# Reshaping a nanobody against an Lcl C-terminal domain protein

The target was an Lcl C-terminal domain-containing protein from Nitrospinota, possibly just one domain of it. The site was a largely helical surface flanked by loops.

Target sequence: MTEQARFVDNGNGTITDNKLQLMWKKTDSFQDTKKWQNWFRGHEYMQIVNLEKFGGFDDWRFPYEDEAFSLLELDKTNKDKYGDDIYLDAVFEPGSAGVTWTEDVKESAALVVQYEDGVKVWPSQYANLNMAVRLCRNLT

Starting nanobody: QLQLVESGGGLVQAGGSMRLSCAASGSISDSFMGWHRQAPGKQRELVAAILGVLTGYDDSVKGRFTISRDNTKNTVYLQMNSLKVEDTAVYYCARTDLPRRTIQYWGQGTQVTVSS

The two are predicted to dock like this:
């Protein structure tokens, strides 16, 4: 019988996700920049994270729908920037936007997963208010 | 149509310092701005970038170069310290065109020559 915690805090601002075989940033783009990010600005944020080789890596990316949605855990509690409850593991830094952009796009919209209620929405890629991205990368 | 004009380049001895400026014809307060360089016979490479309070640097310049921005002057700076001969290049300021991300505005470039 093998028992392994889903999330391991690596101590360098990265979180290993043993369920998805991914690595997540502990902080989102709002926490890192102090500004909301539309979808395009999120990709510019990603370029800087990769240029800095955050955590020693240069292959950070947006999550896809199923990866982002998998972070919703109804038995977990965290706080967003406004101090409201969200269904995100406490391993992630509190004070996030409580949402994430994904790479799932449709015309001029992109998919967002909201952790306060698990709702998936398709705002315009130019939508900015309360928007942020949590970057991930493949472990291998 | 945004215009970017680099200045501040020239000849400097190894170990010296130099500050480059990039004057923009319009607001850059929320823009992704970058410094790129191109040495003879090499491809243009991004060496420093700024977005909001977030900055990033290529490993070859980290700890020696600092990017900054003055939004009231619509100007981006690159402070270059501890210069090495391998820093010799034409330095370009760039901005990614929003909303499409696929179009960049480039300046004309400014030559930096580091002599031994």
């Amino acid at each position: 019988m093998t028992e392994q915690a889903r999330f391991v805090d690596n101590g360098n601002g990265t979180i290993t996700d043993n369920k998805l075989q991914l690595m997540w940033k502990k902080t989102d783009s709002f926490q890192d920049t102090k500004k909301w990010q539309n979808w395009f600005r999120g990709h510019e944020y990603m370029q800087i994270v990769n240029l800095e080789k955050f955590g020693g890596f240069d292959d950070w990316r947006f999550p896809y729908e199923d990866e982002a949605f998998s972070l919703l855990e109804l038995d977990k509690t965290n706080k967003d920037k406004y101090g409201d409850d969200i269904y995100l593991d406490a391993v992630f830094e509190p004070g996030s936007a409580g949402v994430t952009w994904t790479e799932d796009v449709k015309e001029s919209a992109a998919l967002v997963v909201q952790y306060e209620d698990g709702v998936k929405v398709w705002p315009s890629q130019y939508a900015n208010l309360n928007m942020a991205v949590r970057l991930c990368r493949n472990l291998t | 149509q945004l215009q970017l004009v680099e200045s501040g380049g020239g000849l400097v001895q190894a170990g010296g310092s130099m500050r480059l400026s990039c004057a923009a014809s319009g607001s850059i307060s929320d823009s992704f701005m970058g410094w790129h360089r191109q040495a003879p016979g090499k491809q243009r490479e991004l060496v420093a970038a700024i977005l909001g309070v977030l900055t990033g640097y290529d490993d070859s310049v980290k700890g020696r170069f600092t990017i900054s921005r003055d939004n009231t002057k619509n100007t981006v700076y690159l402070q270059m310290n501890s210069l090495k001969v391998e820093d010799t290049a034409v330095y370009y300021c760039a901005r990614t065109d929003l909303p499409r991300r696929t179009i960049q505005y480039w300046g004309q470039g400014t030559q930096v020559t580091v002599s031994s």

Residues are numbered sequentially along each chain, without an antibody numbering scheme. All structures and binding outcomes here are predictions, untested by experiment.

Initially, nanobody F32, A49 and L54 gathered around target I48. Framework residues D59 and K62 formed salt bridges with target K53 and E52, respectively, while the CDR3 loop lay against target F40, R41, H43 and Y126.

## D30→L and G56→I

The first mutant combined D30→L with G56→I and was predicted to bind worse than the start. In CDR1, D30 had made a backbone hydrogen bond with target R41, while G56 in CDR2 had grazed target I48, L51 and E52. The mutant could not be placed reliably, leaving the cause uncertain, and both substitutions were dropped.

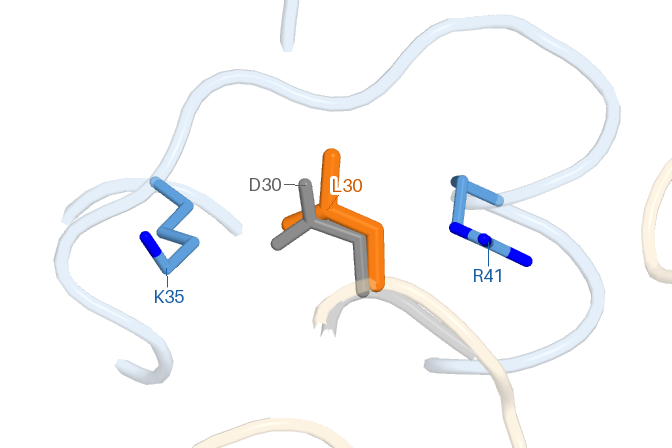
D30→L overlaid on the earlier pose, with the old side chain gray, the new one orange, and target K35 and R41 blue. Here and below, any dashes link polar atoms that lie close in one sampled model; some don't hold up in repeat predictions, and the text doesn't count them.

## L98→S

L98→S in CDR3 left predicted affinity about the same. Leucine had rested against target R41, whereas the small, polar serine only brushed target F40 and H43. The leucine contact apparently contributed little, and the starting design stayed.

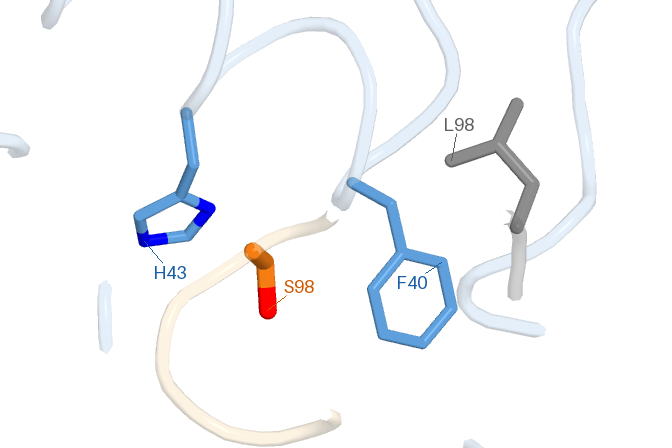
L98→S near target F40 and H43, with the old binder overlaid on the new pose.

## G56→V and D58→F

The CDR2 pair G56→V and D58→F was disfavored by the calculation and discarded. Both original residues had lightly touched target L51, and no dependable pose emerged for the mutant. Added bulk may have crowded the target helix, though neither substitution was isolated.

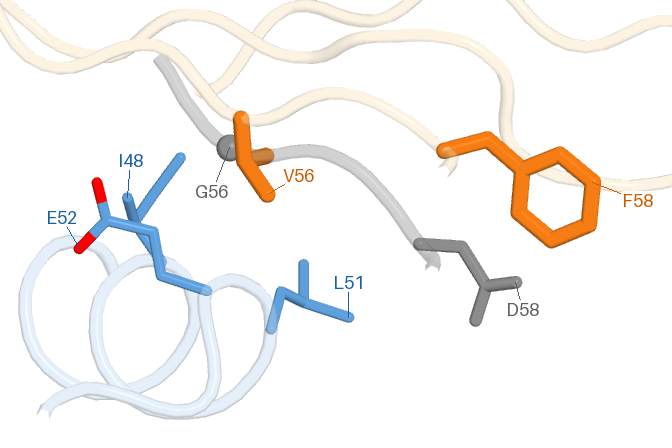
G56→V and D58→F beside target I48, L51 and E52.

## S31→G and V53→E

With S31→G and V53→E, predicted affinity increased. CDR1 position 31 skimmed target R41 both before and after. In CDR2, valine had leaned on target T33, whereas glutamate formed a backbone-to-backbone hydrogen bond with it and lay against target K34, whose positive charge plausibly suited an acidic neighbor. The contacts pointed to position 53 without proving it responsible. This mutant became the best design so far.

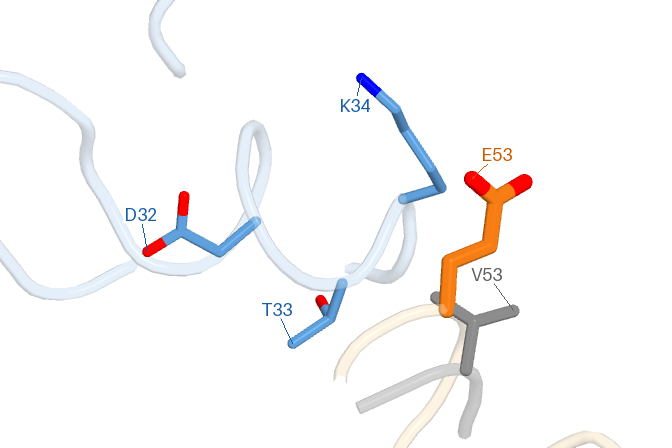
V53→E with target D32, T33 and K34.

## G56→L

G56→L made the modelled interaction much weaker. Glycine's light contact with target I48, L51 and E52 gave way to a complex with no reliable arrangement. Lacking a side chain, glycine probably allowed a close approach or a backbone shape that larger residues could not, which would also fit the isoleucine and valine mutants. G56 was retained.

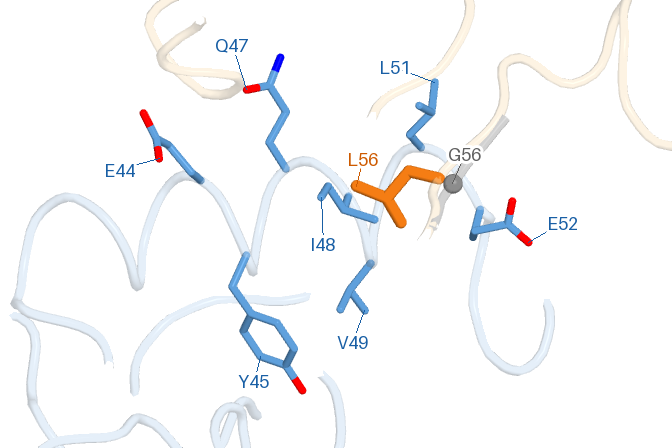
G56→L overlaid on the earlier pose, among target residues including I48, L51 and E52.

## Y57→S and R101→H

The mutant carrying Y57→S and R101→H was predicted to bind better. CDR2 position 57 kept its backbone hydrogen bond with target E52. In CDR3, arginine had by now settled against target H43 and E44, while histidine scarcely reached E44. These contacts did not explain the gain. Both substitutions were carried forward.

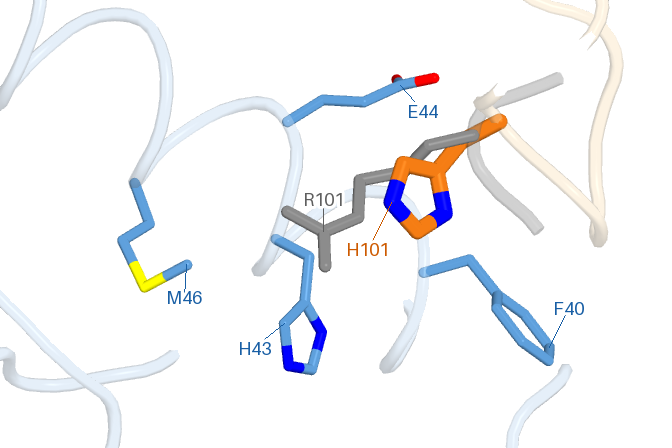
R101→H near target F40, H43, E44 and M46.

## L51→R and E53→D

Predicted affinity decreased sharply with L51→R and E53→D in CDR2. Nanobody L51 had sat against target E44 and Y45, and E53 had engaged target T33 and K34. The mutant had no trustworthy pose. A long, charged arginine may have fitted poorly, or the shorter aspartate may have unsettled the loop. Neither was kept.

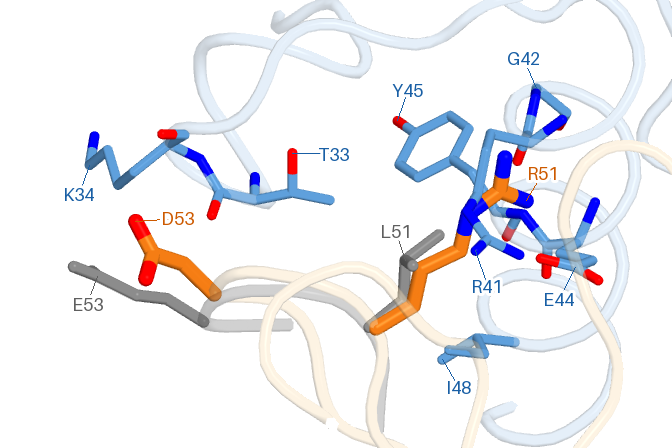
L51→R and E53→D overlaid on the earlier pose, near target T33, K34, E44 and Y45.

## R100→E

R100→E in CDR3 was strongly favored by the calculation. Arginine had made no consistent target contact, and glutamate only grazed target Y126, but nanobody T96 gained a backbone hydrogen bond with target R41. Reversing the charge may have helped the loop approach that positive residue, especially as nanobody R95 already placed a like charge nearby. This became the best design so far.

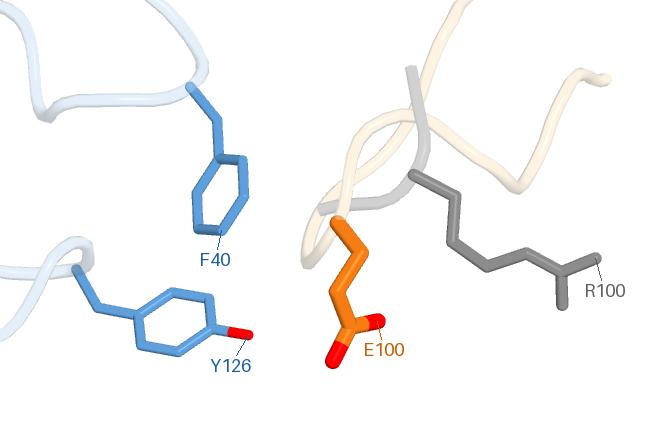
R100→E with target F40 and Y126.

## L98→F and T102→P

The modelled interaction got stronger with L98→F and T102→P in CDR3. Leucine had contacted target F40 and R41, and the broader phenylalanine ring reached E44 and Y126 as well. Proline brushed target Y126, where threonine had lacked a steady partner, and may have stiffened the loop.

Elsewhere, nanobody D97 gained a salt bridge with target R41, and nanobody L46 and D58 added packing, although hydrogen bonds from D30 and K62 disappeared. Either substitution could have contributed, and both were kept.

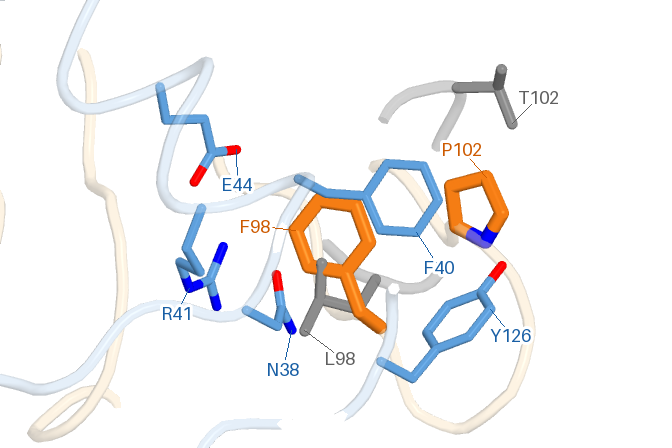
L98→F and T102→P beside target N38, F40, R41, E44 and Y126.

## I50→D and R95→N

Together, I50→D in CDR2 and R95→N in CDR3 were predicted to be very harmful. Position 50 remained at the edge of target I48. Asparagine removed the like charge near target R41, but nanobody D97 lost its salt bridge there, and new hydrogen bonds from D30 and T96 evidently did not compensate. Replacing hydrophobic isoleucine with a charge might also have disturbed the nanobody's own packing. The pair was discarded.

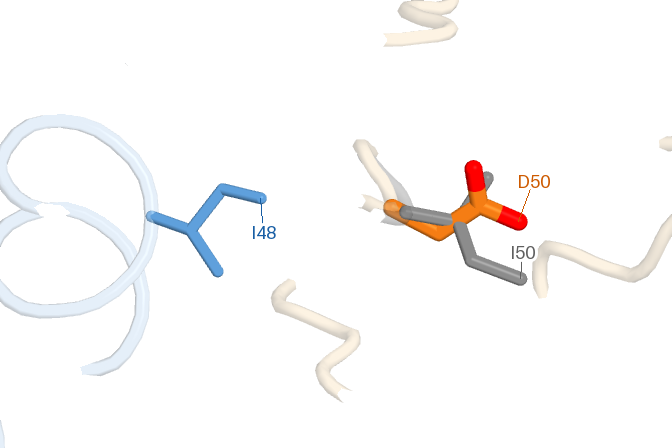
I50→D beside target I48.

## E53→T and F98→S

The mutant with E53→T and F98→S was predicted to bind much worse and was set aside. Threonine preserved glutamate's contacts and added hydrogen bonds to the backbone of target D32 and T33. Serine, however, lost all the ring's packing, and the salt bridge from nanobody D97 to target R41 vanished. Losing the ring seemed the likelier cause, though losing glutamate's charge could also have mattered.

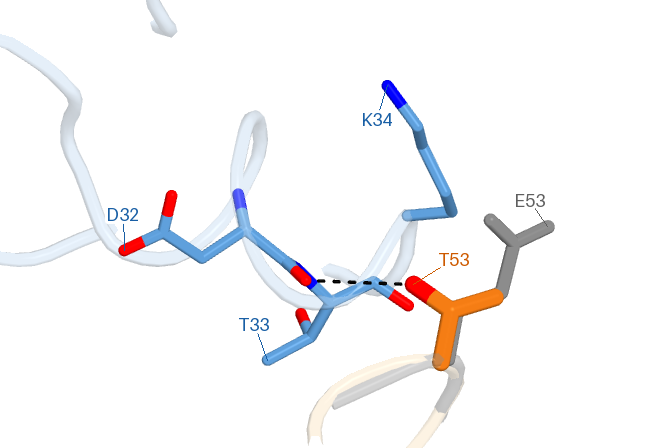
E53→T with target D32, T33 and K34.

## S57→Y

Restoring tyrosine through S57→Y was predicted to be harmless, with no clear gain. The backbone hydrogen bond with target E52 persisted, as expected for a bond that did not rely on this side chain. That hinted that R101→H had mattered more in the earlier pair, although the surrounding design had since changed. Serine stayed.

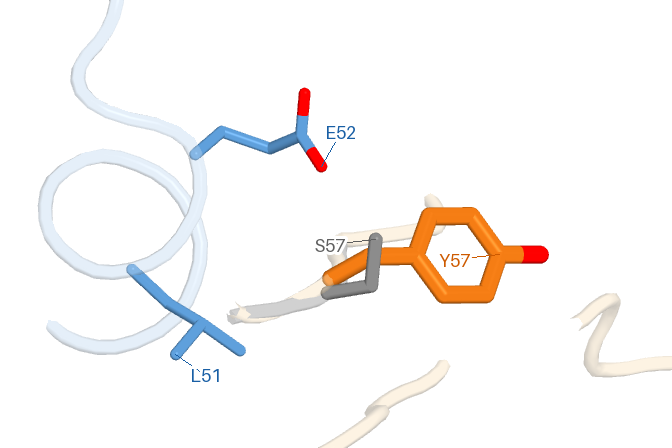
S57→Y near target L51 and E52.

## L51→Y and G52→K

The calculation strongly disfavored L51→Y with G52→K in CDR2. Leucine had contacted target T33 and Y45, while tyrosine lay against E44, Y45 and I48. Lysine pressed on target T33 and K35, which glycine had only skimmed. Meanwhile, nanobody E53 lost its hold on target T33 and K34, and nanobody F32 left target I48. Extra bulk, or positive charge beside the target's lysines, may have displaced these contacts. Neither substitution was adopted.

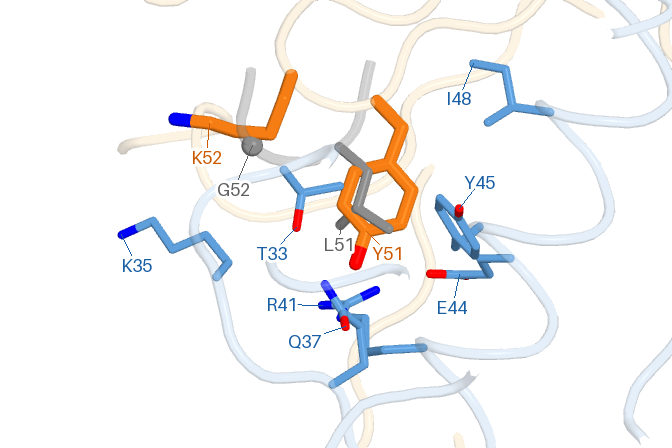
L51→Y and G52→K among target residues including T33, K35, E44, Y45 and I48.

## F32→W and T96→I

F32→W in CDR1 and T96→I in CDR3 greatly decreased predicted affinity. Tryptophan met target E44 and I48 just as phenylalanine had. Isoleucine hardly touched target E44, and position 96 lost its backbone hydrogen bond with target R41. Either larger side chain might have shifted CDR3, so the cause remained open. Both were dropped.

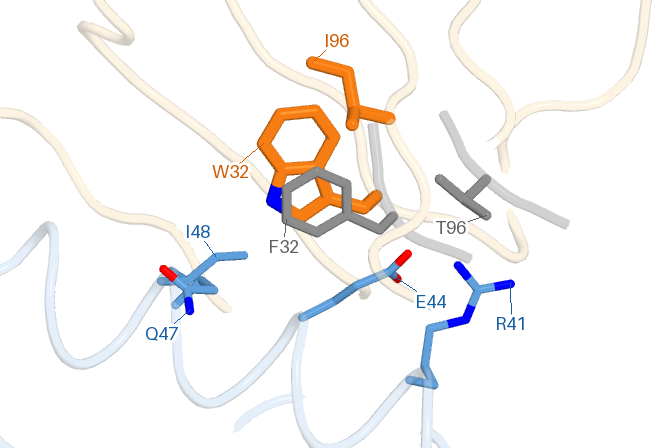
F32→W and T96→I with target R41, E44, Q47 and I48.

## F98→Q

F98→Q alone weakened the modelled interaction and was not kept. Phenylalanine had spanned target F40, R41, E44 and Y126, but glutamine found no lasting contact, and nanobody D97 again lost its salt bridge. The flat ring probably supplied packing that supported the neighboring loop. Leucine apparently had not done this well, which would explain why exchanging it for serine had cost little.

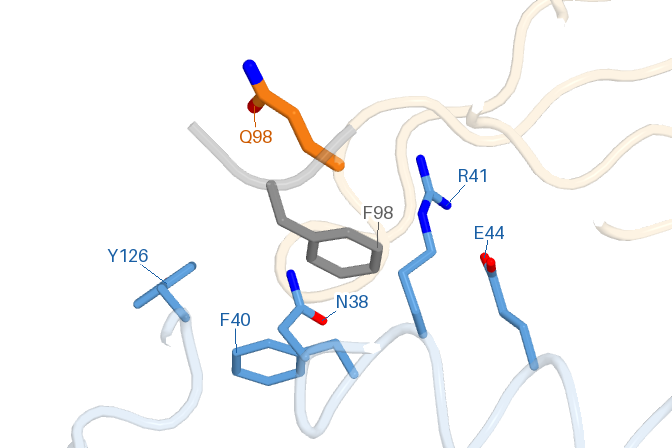
F98→Q beside target N38, F40, R41, E44 and Y126.

## The final design

The best design overall carried S31→G, V53→E, Y57→S, L98→F, R100→E, R101→H and T102→P. It was predicted to bind far better than the start.

Final sequence: QLQLVESGGGLVQAGGSMRLSCAASGSISDGFMGWHRQAPGKQRELVAAILGELTGSDDSVKGRFTISRDNTKNTVYLQMNSLKVEDTAVYYCARTDFPEHPIQYWGQGTQVTVSS

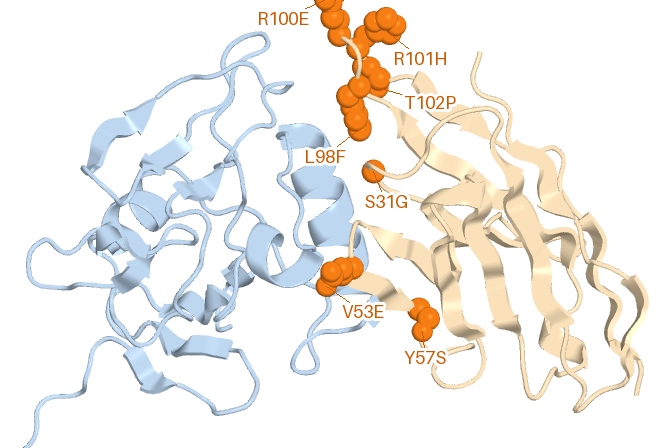
The final complex, with the target pale blue, the nanobody pale orange and the substituted side chains as orange spheres.

## What this target wants from a binder

The predictions favored hydrophobic cover over target Y45 and I48, supplied by nanobody F32, A49, L51 and L54, with glycine at position 56. Alongside, acidic D59 and basic K62 paired with target K53 and E52, though neither was varied. Nanobody E53 met target T33 and K34, while position 57 accepted serine or tyrosine.

Around target F40, R41 and Y126, the calculation preferred an aromatic residue at nanobody position 98 and glutamate over arginine at 100, with T96 and D97 engaging R41.

The predictions argued against bulk at nanobody position 56 and polar replacements for F98. On the less certain evidence of paired substitutions, they also disfavored larger residues at 32 and 96, bulky or positive ones at 51 and 52, and aspartate at 50 combined with asparagine at 95.